Interviewer: The target is a PTS EIIB type-1 domain-containing protein from Gleimia.

Target sequence: MTQKALQLIAGLGGTSNLIELEPCLMRIRAHVKNPHLVNEQLIRETNPLAVVCSGNYVQIVTGPDADGVVAQMQRELI

Starting minibinder: SRRRRLRRRLRVVVRLIRRFARRLRRRGYDVEVNARITPDGSLDISMRSEDGDVSRIFDKMLDIIEFFLQNDDYEAEEVEEEFREILA

Folding the sequences together gives this model.
């Protein structure tokens, strides 16, 4: 959980690149400042079912644990 | 077996995603879509677009895919129908 959350933050360009995170069904919706800082390789190393990039949004389908992962990621941003 | 049924359902999802991506490209959307089953039997999907109009389409696709994966009673024909309706 914590390892996955930290790696997703790094893959999304670090805490300074994250505007907002929210869970949705089995996925994480991430709103990023600069999509060019997103490292899809780091994200994919967490073994997601899907990685979807459009504009300044990155969506990561993690599975049924998405709520917990987002909560952990949000705690790391504080 | 349950594993064989799951594998068949995942193959269907991959096929429908690839087919719908071709339809999107024919409609003029600039999308990059890759979908496959990994050697260990898991889904691996990547969808990307610089076209902002595509974001809503991707959201709808993900909703349908996630619902299919969470509900064994949901059939492939229903997924195909709902994908078609995204563009209706």

Designer: All structures and outcomes here are model predictions, untested by experiment.

Interviewer: The first mutant has methionine in place of the binder's Leu62, which rests against the target's Arg27, Val52 and Gln59. What happens?

Designer: Computed binding goes down sharply. Methionine keeps Arg27 and Val52 but loses Gln59, and the binder's Ile45 loses its backbone hydrogen bond to target Leu49. Branched leucine probably fills this space better than a flexible chain.

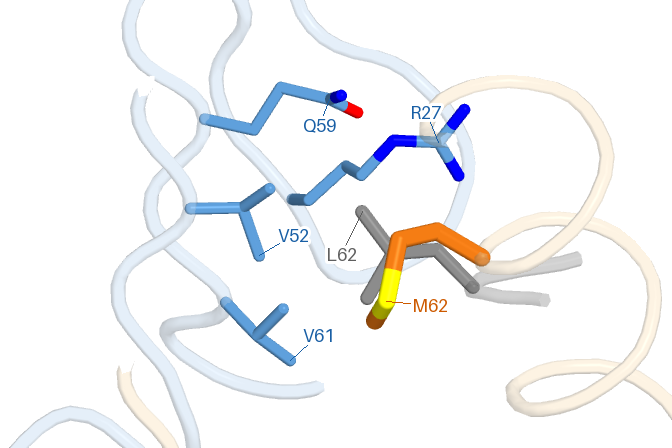
Methionine in place of Leu62 near target Arg27, Val52, Gln59 and Val61, with the old side chain gray, the new one orange and the target blue. Each close-up shows one of several predicted models, with close polar atoms joined by dashes; some don't hold up in repeat predictions, and the text doesn't count them.

Interviewer: What about isoleucine in place of Met47, with glutamate in place of Gly52? Met47 touches target Val52 and pairs its backbone with Val51 and Cys53; Gly52 has no lasting contact.

Designer: Predicted binding is improved, and this becomes the reference. Ile47 preserves those contacts, while Glu52 meets target Tyr57. Isoleucine suits a strand, and glutamate suits a helix better than glycine, but neither can be credited alone.

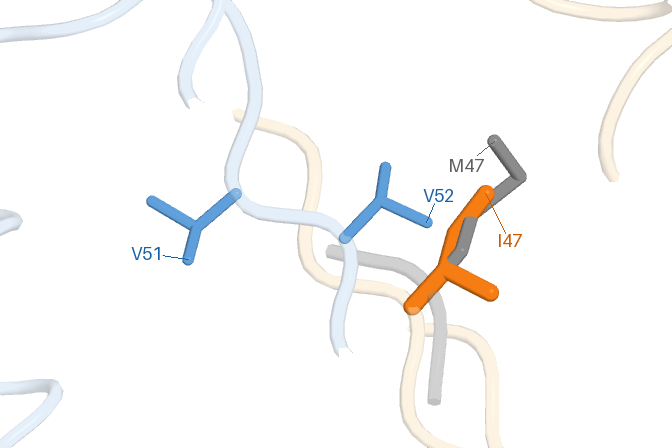
Isoleucine in place of Met47, beside target Val51 and Val52.

Interviewer: And aspartate in place of Glu50, a binder loop residue grazing target Gly55?

Designer: Predicted binding is essentially unchanged, so the reference stays. Aspartate also just brushes Gly55, suggesting that side-chain length matters little here.

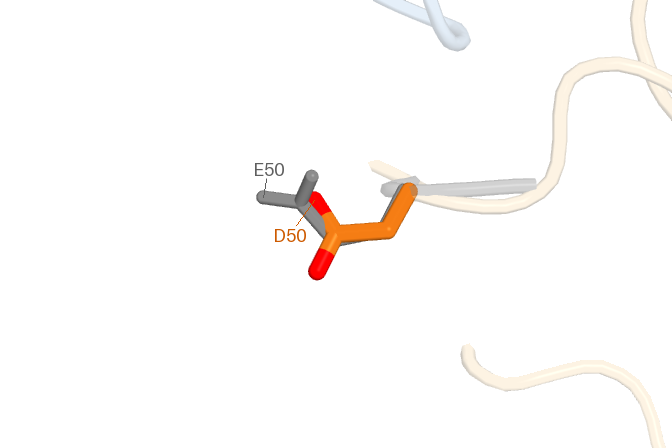
Aspartate in place of Glu50, with no target residue close enough to draw.

Interviewer: The binder's Asp59 forms salt bridges with target Arg27 and Arg29 and hydrogen-bonds to Gln59. How does serine in its place fare?

Designer: The predicted effect is neutral, and Asp59 stays. Serine gives up the salt bridges but still bonds to Gln59, so the charge appears dispensable.

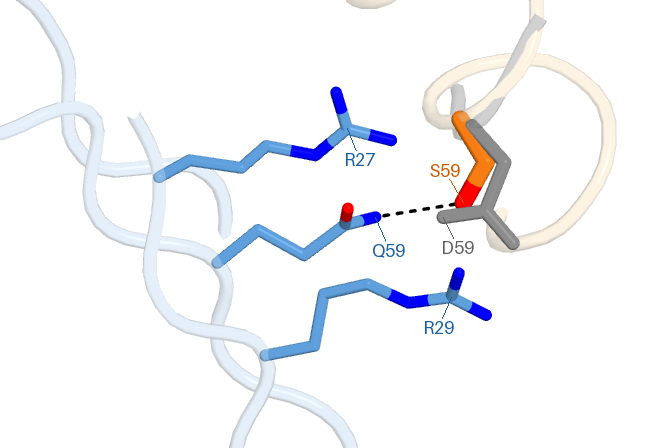
Serine in place of Asp59, near target Arg27, Arg29 and Gln59.

Interviewer: Take leucine in place of Phe58 and phenylalanine in place of Leu69. Phe58 lies against target Val52 and Ser54, and Leu69 against Met26.

Designer: The pair is predicted to destabilize the complex greatly. Leu58 keeps only Val52, and Phe69 finds no stable partner. Both spots seem to lose packing, though their shares cannot be separated.

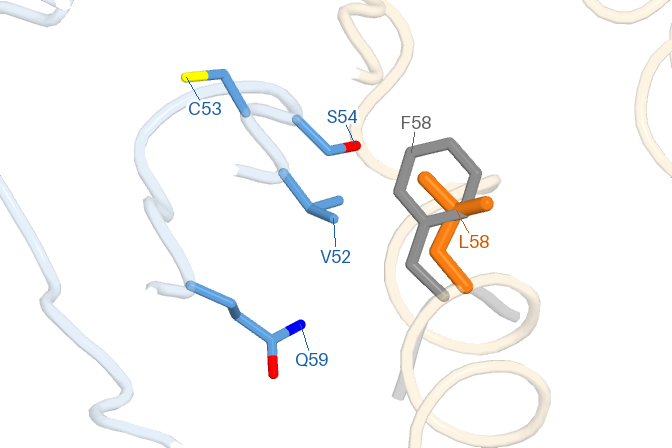
Leucine in place of Phe58, near target Val52, Cys53, Ser54 and Gln59.

Interviewer: What of threonine in place of Ser49, whose backbone hydrogen-bonds to that of target Cys53 and Gly55?

Designer: It underperforms badly in silico. The binder shifts, Thr49 merely grazes target Ser54, and the binder's Leu43 takes over Ile45's contacts with Leu49 and Ala50. The extra methyl may crowd this end of the paired strands.

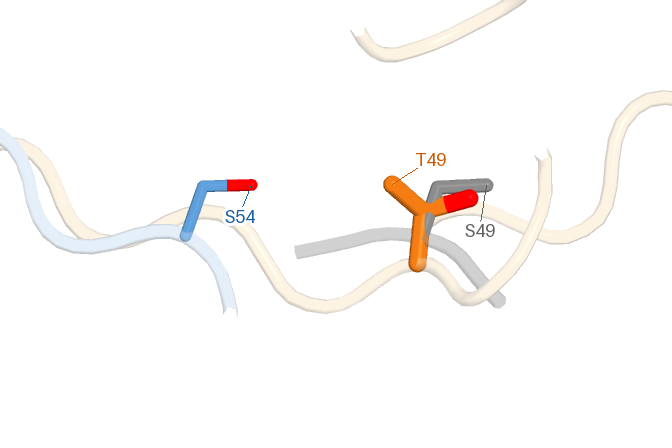
Threonine in place of Ser49 near target Ser54, with the old binder overlaid on the new pose.

Interviewer: Suppose asparagine goes in place of Asp59, the partner of target Arg27, Arg29 and Gln59.

Designer: Predicted binding is greatly reduced. Asparagine keeps only the Gln59 bond, and the binder's strand loses hydrogen bonds to target Glu40, Leu49 and Val51. Lost charge is an insufficient explanation, since serine is tolerated; the larger amide may fit poorly.

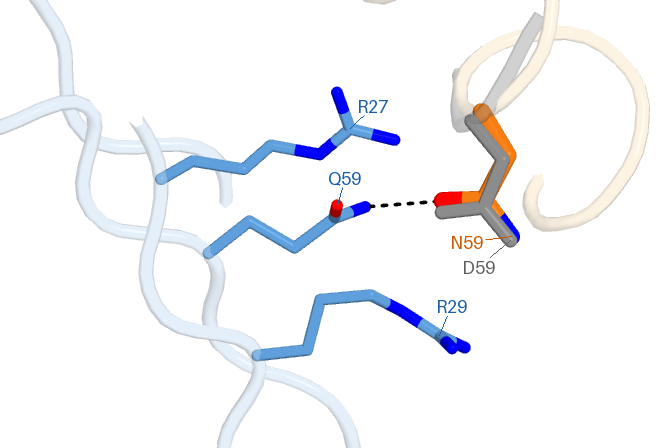
Asparagine in place of Asp59, near target Arg27, Arg29 and Gln59.

Interviewer: And tryptophan in place of Ile47, which touches target Val52 and pairs with Val51 and Cys53?

Designer: The predicted effect is strongly negative. Tryptophan retains Val52 and Cys53 and reaches Ser54, but the binder moves, and Val51 now pairs with its Leu43. The ring is probably too bulky for the original strand alignment.

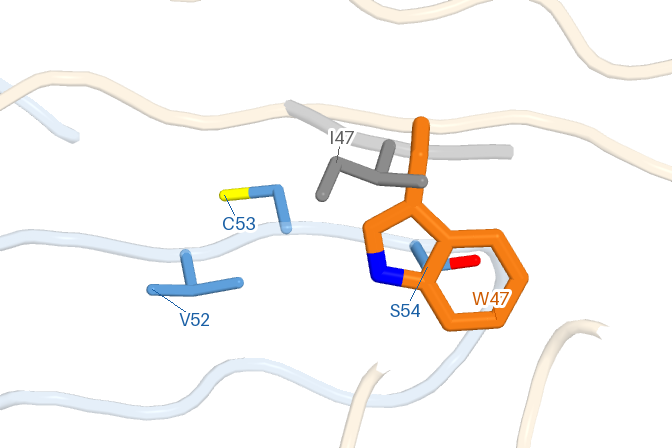
Tryptophan in place of Ile47 near target Val52, Cys53 and Ser54, with the old binder overlaid on the new pose.

Interviewer: Consider asparagine in place of both Asp63 and Leu69. Asp63 touches target Leu25 and forms a salt bridge with Arg27; Leu69 contacts Met26.

Designer: Computed binding goes down. Asn63 keeps Leu25 but offers Arg27 only a hydrogen bond, while Asn69 leaves Met26 and skims Leu49. The missing charge, the missing hydrophobic contact or both could be responsible.

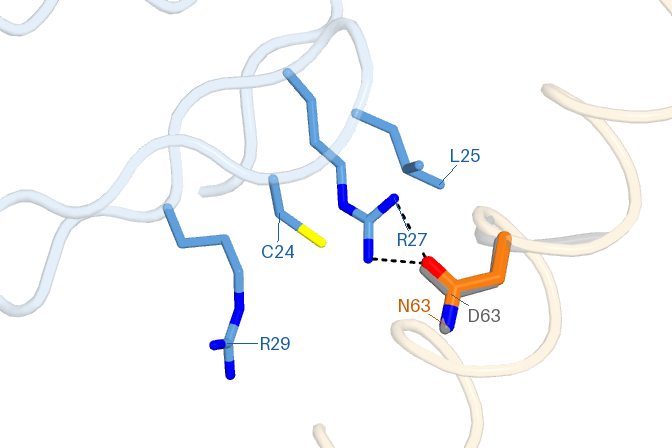
Asparagine in place of Asp63, near target Cys24, Leu25, Arg27 and Arg29.

Interviewer: What about lysine in place of Ser42, a binder strand residue with no regular target contact?

Designer: This mutant outperforms the reference in silico and replaces it. Lysine has no regular partner on the target either, so the contacts do not explain the gain.

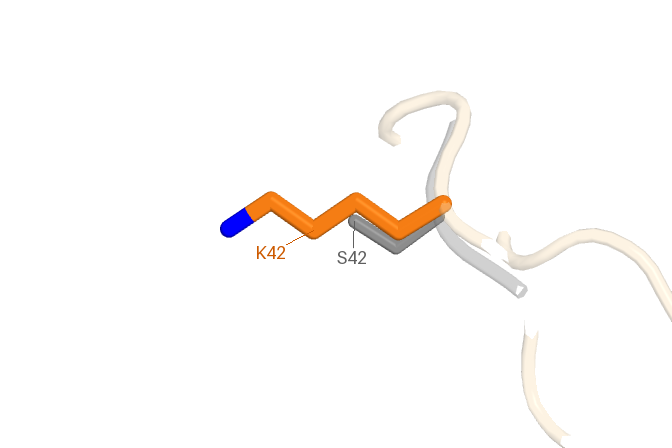
Lysine in place of Ser42, with no target residue close enough to draw.

Interviewer: Now threonine goes in place of both Ser49 and Ser55. Ser49 pairs with target Cys53 and Gly55, and Ser55 hydrogen-bonds to Ser54's backbone and side chain.

Designer: Computed binding falls steeply. Thr49 loses Cys53, and Thr55 loses the bond to Ser54's backbone. Thr49 alone is costly in the earlier reference, so Thr55's role is uncertain.

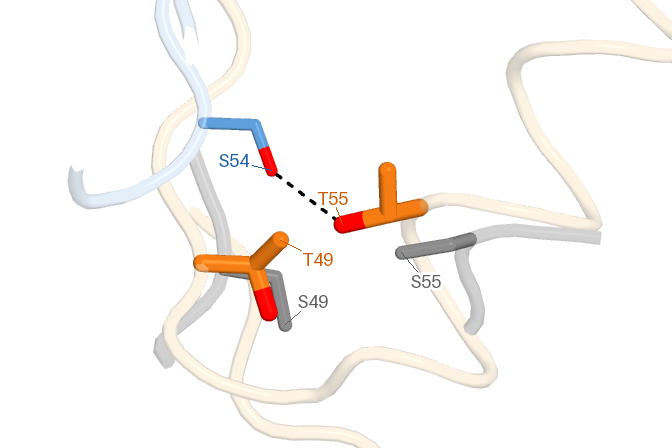
Threonine in place of Ser49 and Ser55 near target Ser54, with the old binder overlaid on the new pose.

Interviewer: How about threonine in place of Ser49 with serine in place of Asp59? Ser49 bonds to target Cys53 and Gly55, and Asp59 here to Arg29 and Gln59.

Designer: Predicted binding is much reduced. Thr49 loses Gly55, Ser59 loses Arg29, and the binder's Phe58 leaves target Val52. Threonine is the likelier cause, given serine's earlier neutrality at 59.

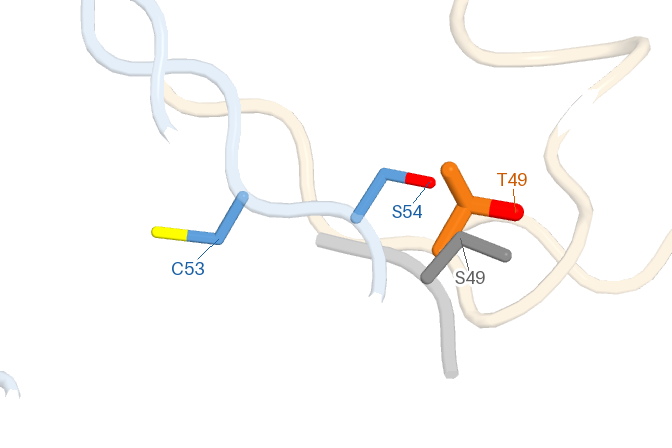
Threonine in place of Ser49, near target Cys53 and Ser54.

Interviewer: The binder's Asp44 forms a salt bridge with target Arg44. What does glutamine in its place do?

Designer: It is predicted to destabilize the complex substantially. Glutamine loses the bridge and only brushes target Leu49, while the binder's Leu62 leaves Val52. The charge pair probably anchors this part of the strand.

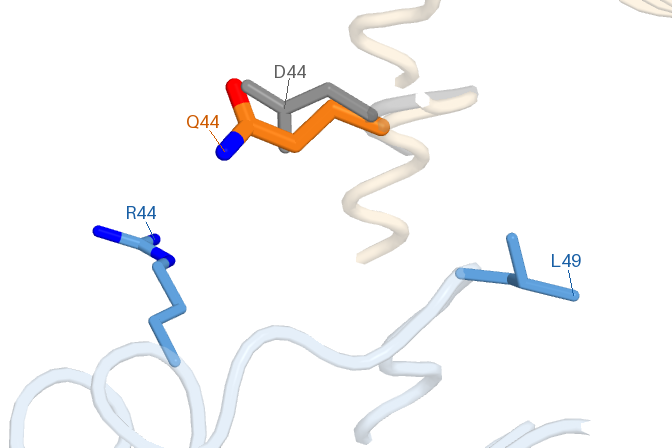
Glutamine in place of Asp44, near target Arg44 and Leu49.

Interviewer: And threonine alone in place of Ser49, the partner of target Cys53 and Gly55, in the current reference?

Designer: The predicted effect is heavily negative. Thr49 holds Cys53 but not Gly55, and the binder's Glu52 and Phe58 lose their target contacts. The disruption varies among Thr49 mutants, but all are consistent with too little room for a branched side chain.

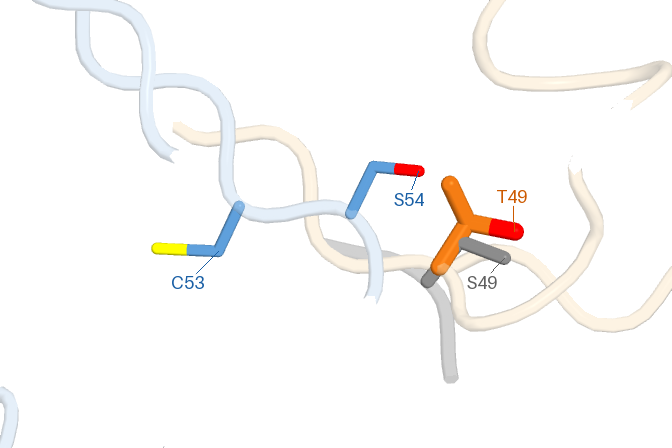
Threonine in place of Ser49, beside target Cys53 and Ser54.

Interviewer: What about serine alone in place of Asp59, which engages target Arg29 and Gln59?

Designer: Computed binding stays about level, and the reference keeps Asp59. Serine again preserves the Gln59 bond, supporting the idea that the salt bridge is optional.

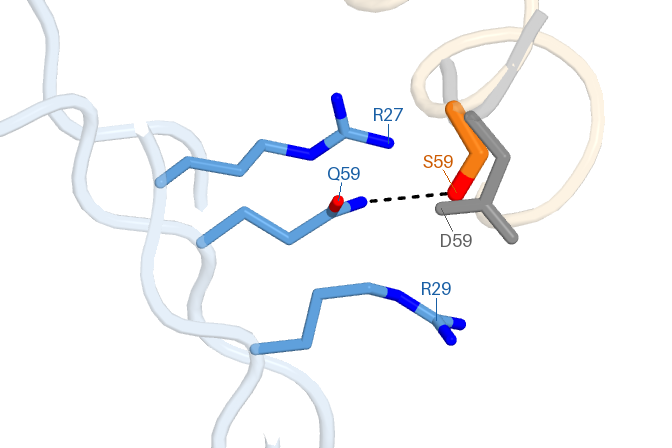
Serine in place of Asp59, beside target Arg27, Arg29 and Gln59.

Interviewer: Take lysine in place of Arg23, which has no persistent target contact, and valine in place of Asp44, which pairs with target Arg44.

Designer: That mutant underperforms by a wide margin in silico. Lys23 makes no lasting contact, and Val44 only skims target Arg44 and Leu49. The glutamine result points toward the lost salt bridge, though Lys23 may contribute.

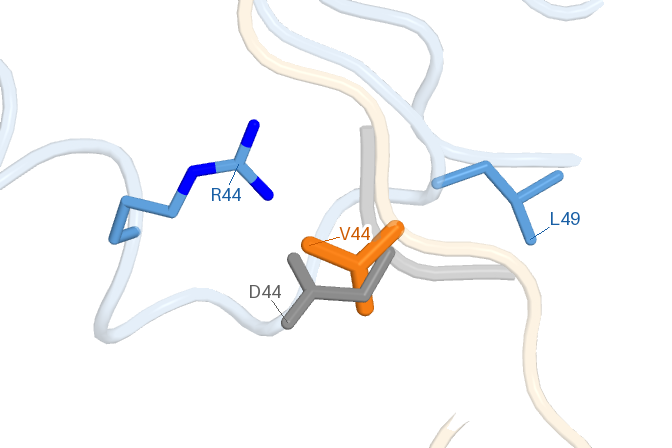
Valine in place of Asp44, near target Arg44 and Leu49.

Interviewer: And alanine in place of Val14, in the binder's first helix, with no stable target contact?

Designer: Computed binding drops markedly. Alanine has no target partner either, and the binder's Asp63 loses target Leu25. That hardly explains so large an effect; perhaps valine supports the binder's own fold.

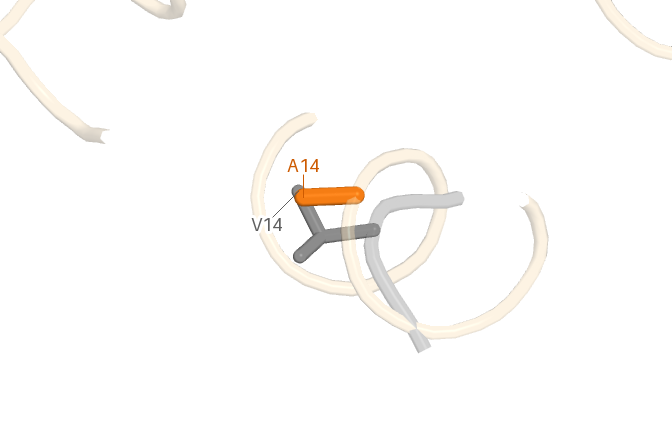
Alanine in place of Val14, with no target residue close enough to draw.

Interviewer: What about valine in place of Glu66? This binder glutamate lies along target Leu25, Met26 and Arg27, hydrogen-bonding to Met26's backbone and forming a salt bridge with Arg27.

Designer: Predicted binding is severely reduced. Valine still touches Leu25 and Met26 but loses the polar bonds, and the binder's Leu69 leaves Met26. This loop seems to need glutamate's reach and charge.

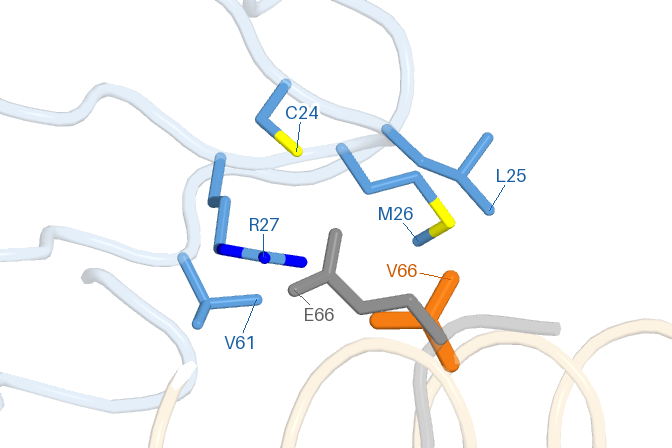
Valine in place of Glu66, near target Cys24, Leu25, Met26, Arg27 and Val61.

Interviewer: Which design comes out best overall?

Designer: The one carrying Lys42, Ile47 and Glu52. It far outperforms the start in silico, and its interface is confidently predicted.

Final sequence: SRRRRLRRRLRVVVRLIRRFARRLRRRGYDVEVNARITPDGKLDISIRSEDEDVSRIFDKMLDIIEFFLQNDDYEAEEVEEEFREILA

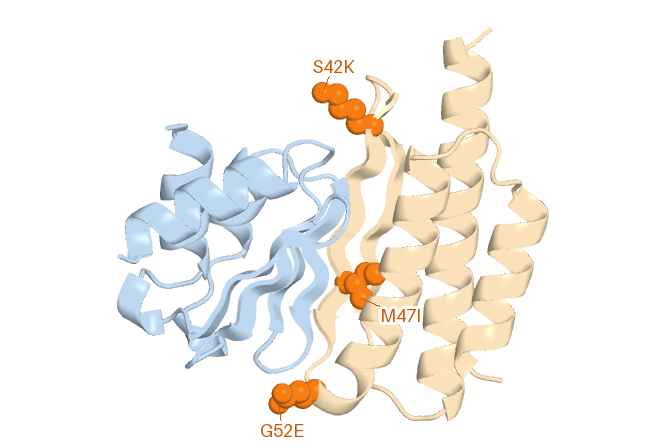
The final complex, with the target pale blue, the binder pale orange and side chains that differ from the start as orange spheres.

Interviewer: What does this target want from a binder?

Designer: The predictions favor a binder strand paired, through Ile45, Ile47 and Ser49, with the target's stretch from Leu49 to Gly55. They favor an acid at 44 facing target Arg44, a medium-sized hydrophobic residue at 47 and little serine at 49.

On the binder's helix, they favor Leu62 over target Val52 and Glu66 against the Leu25 to Arg27 loop. Phe58, Asp63 and Leu69 also look worth keeping, although they change only in paired mutations. Position 59 accepts aspartate or serine, and 50 either acid. Lys42 and Val14 are favored despite lacking steady target contacts.

The predictions argue against tryptophan at 47, threonine at 49, asparagine at 59, methionine at 62, alanine at 14 and removing the acid at 44 or 66.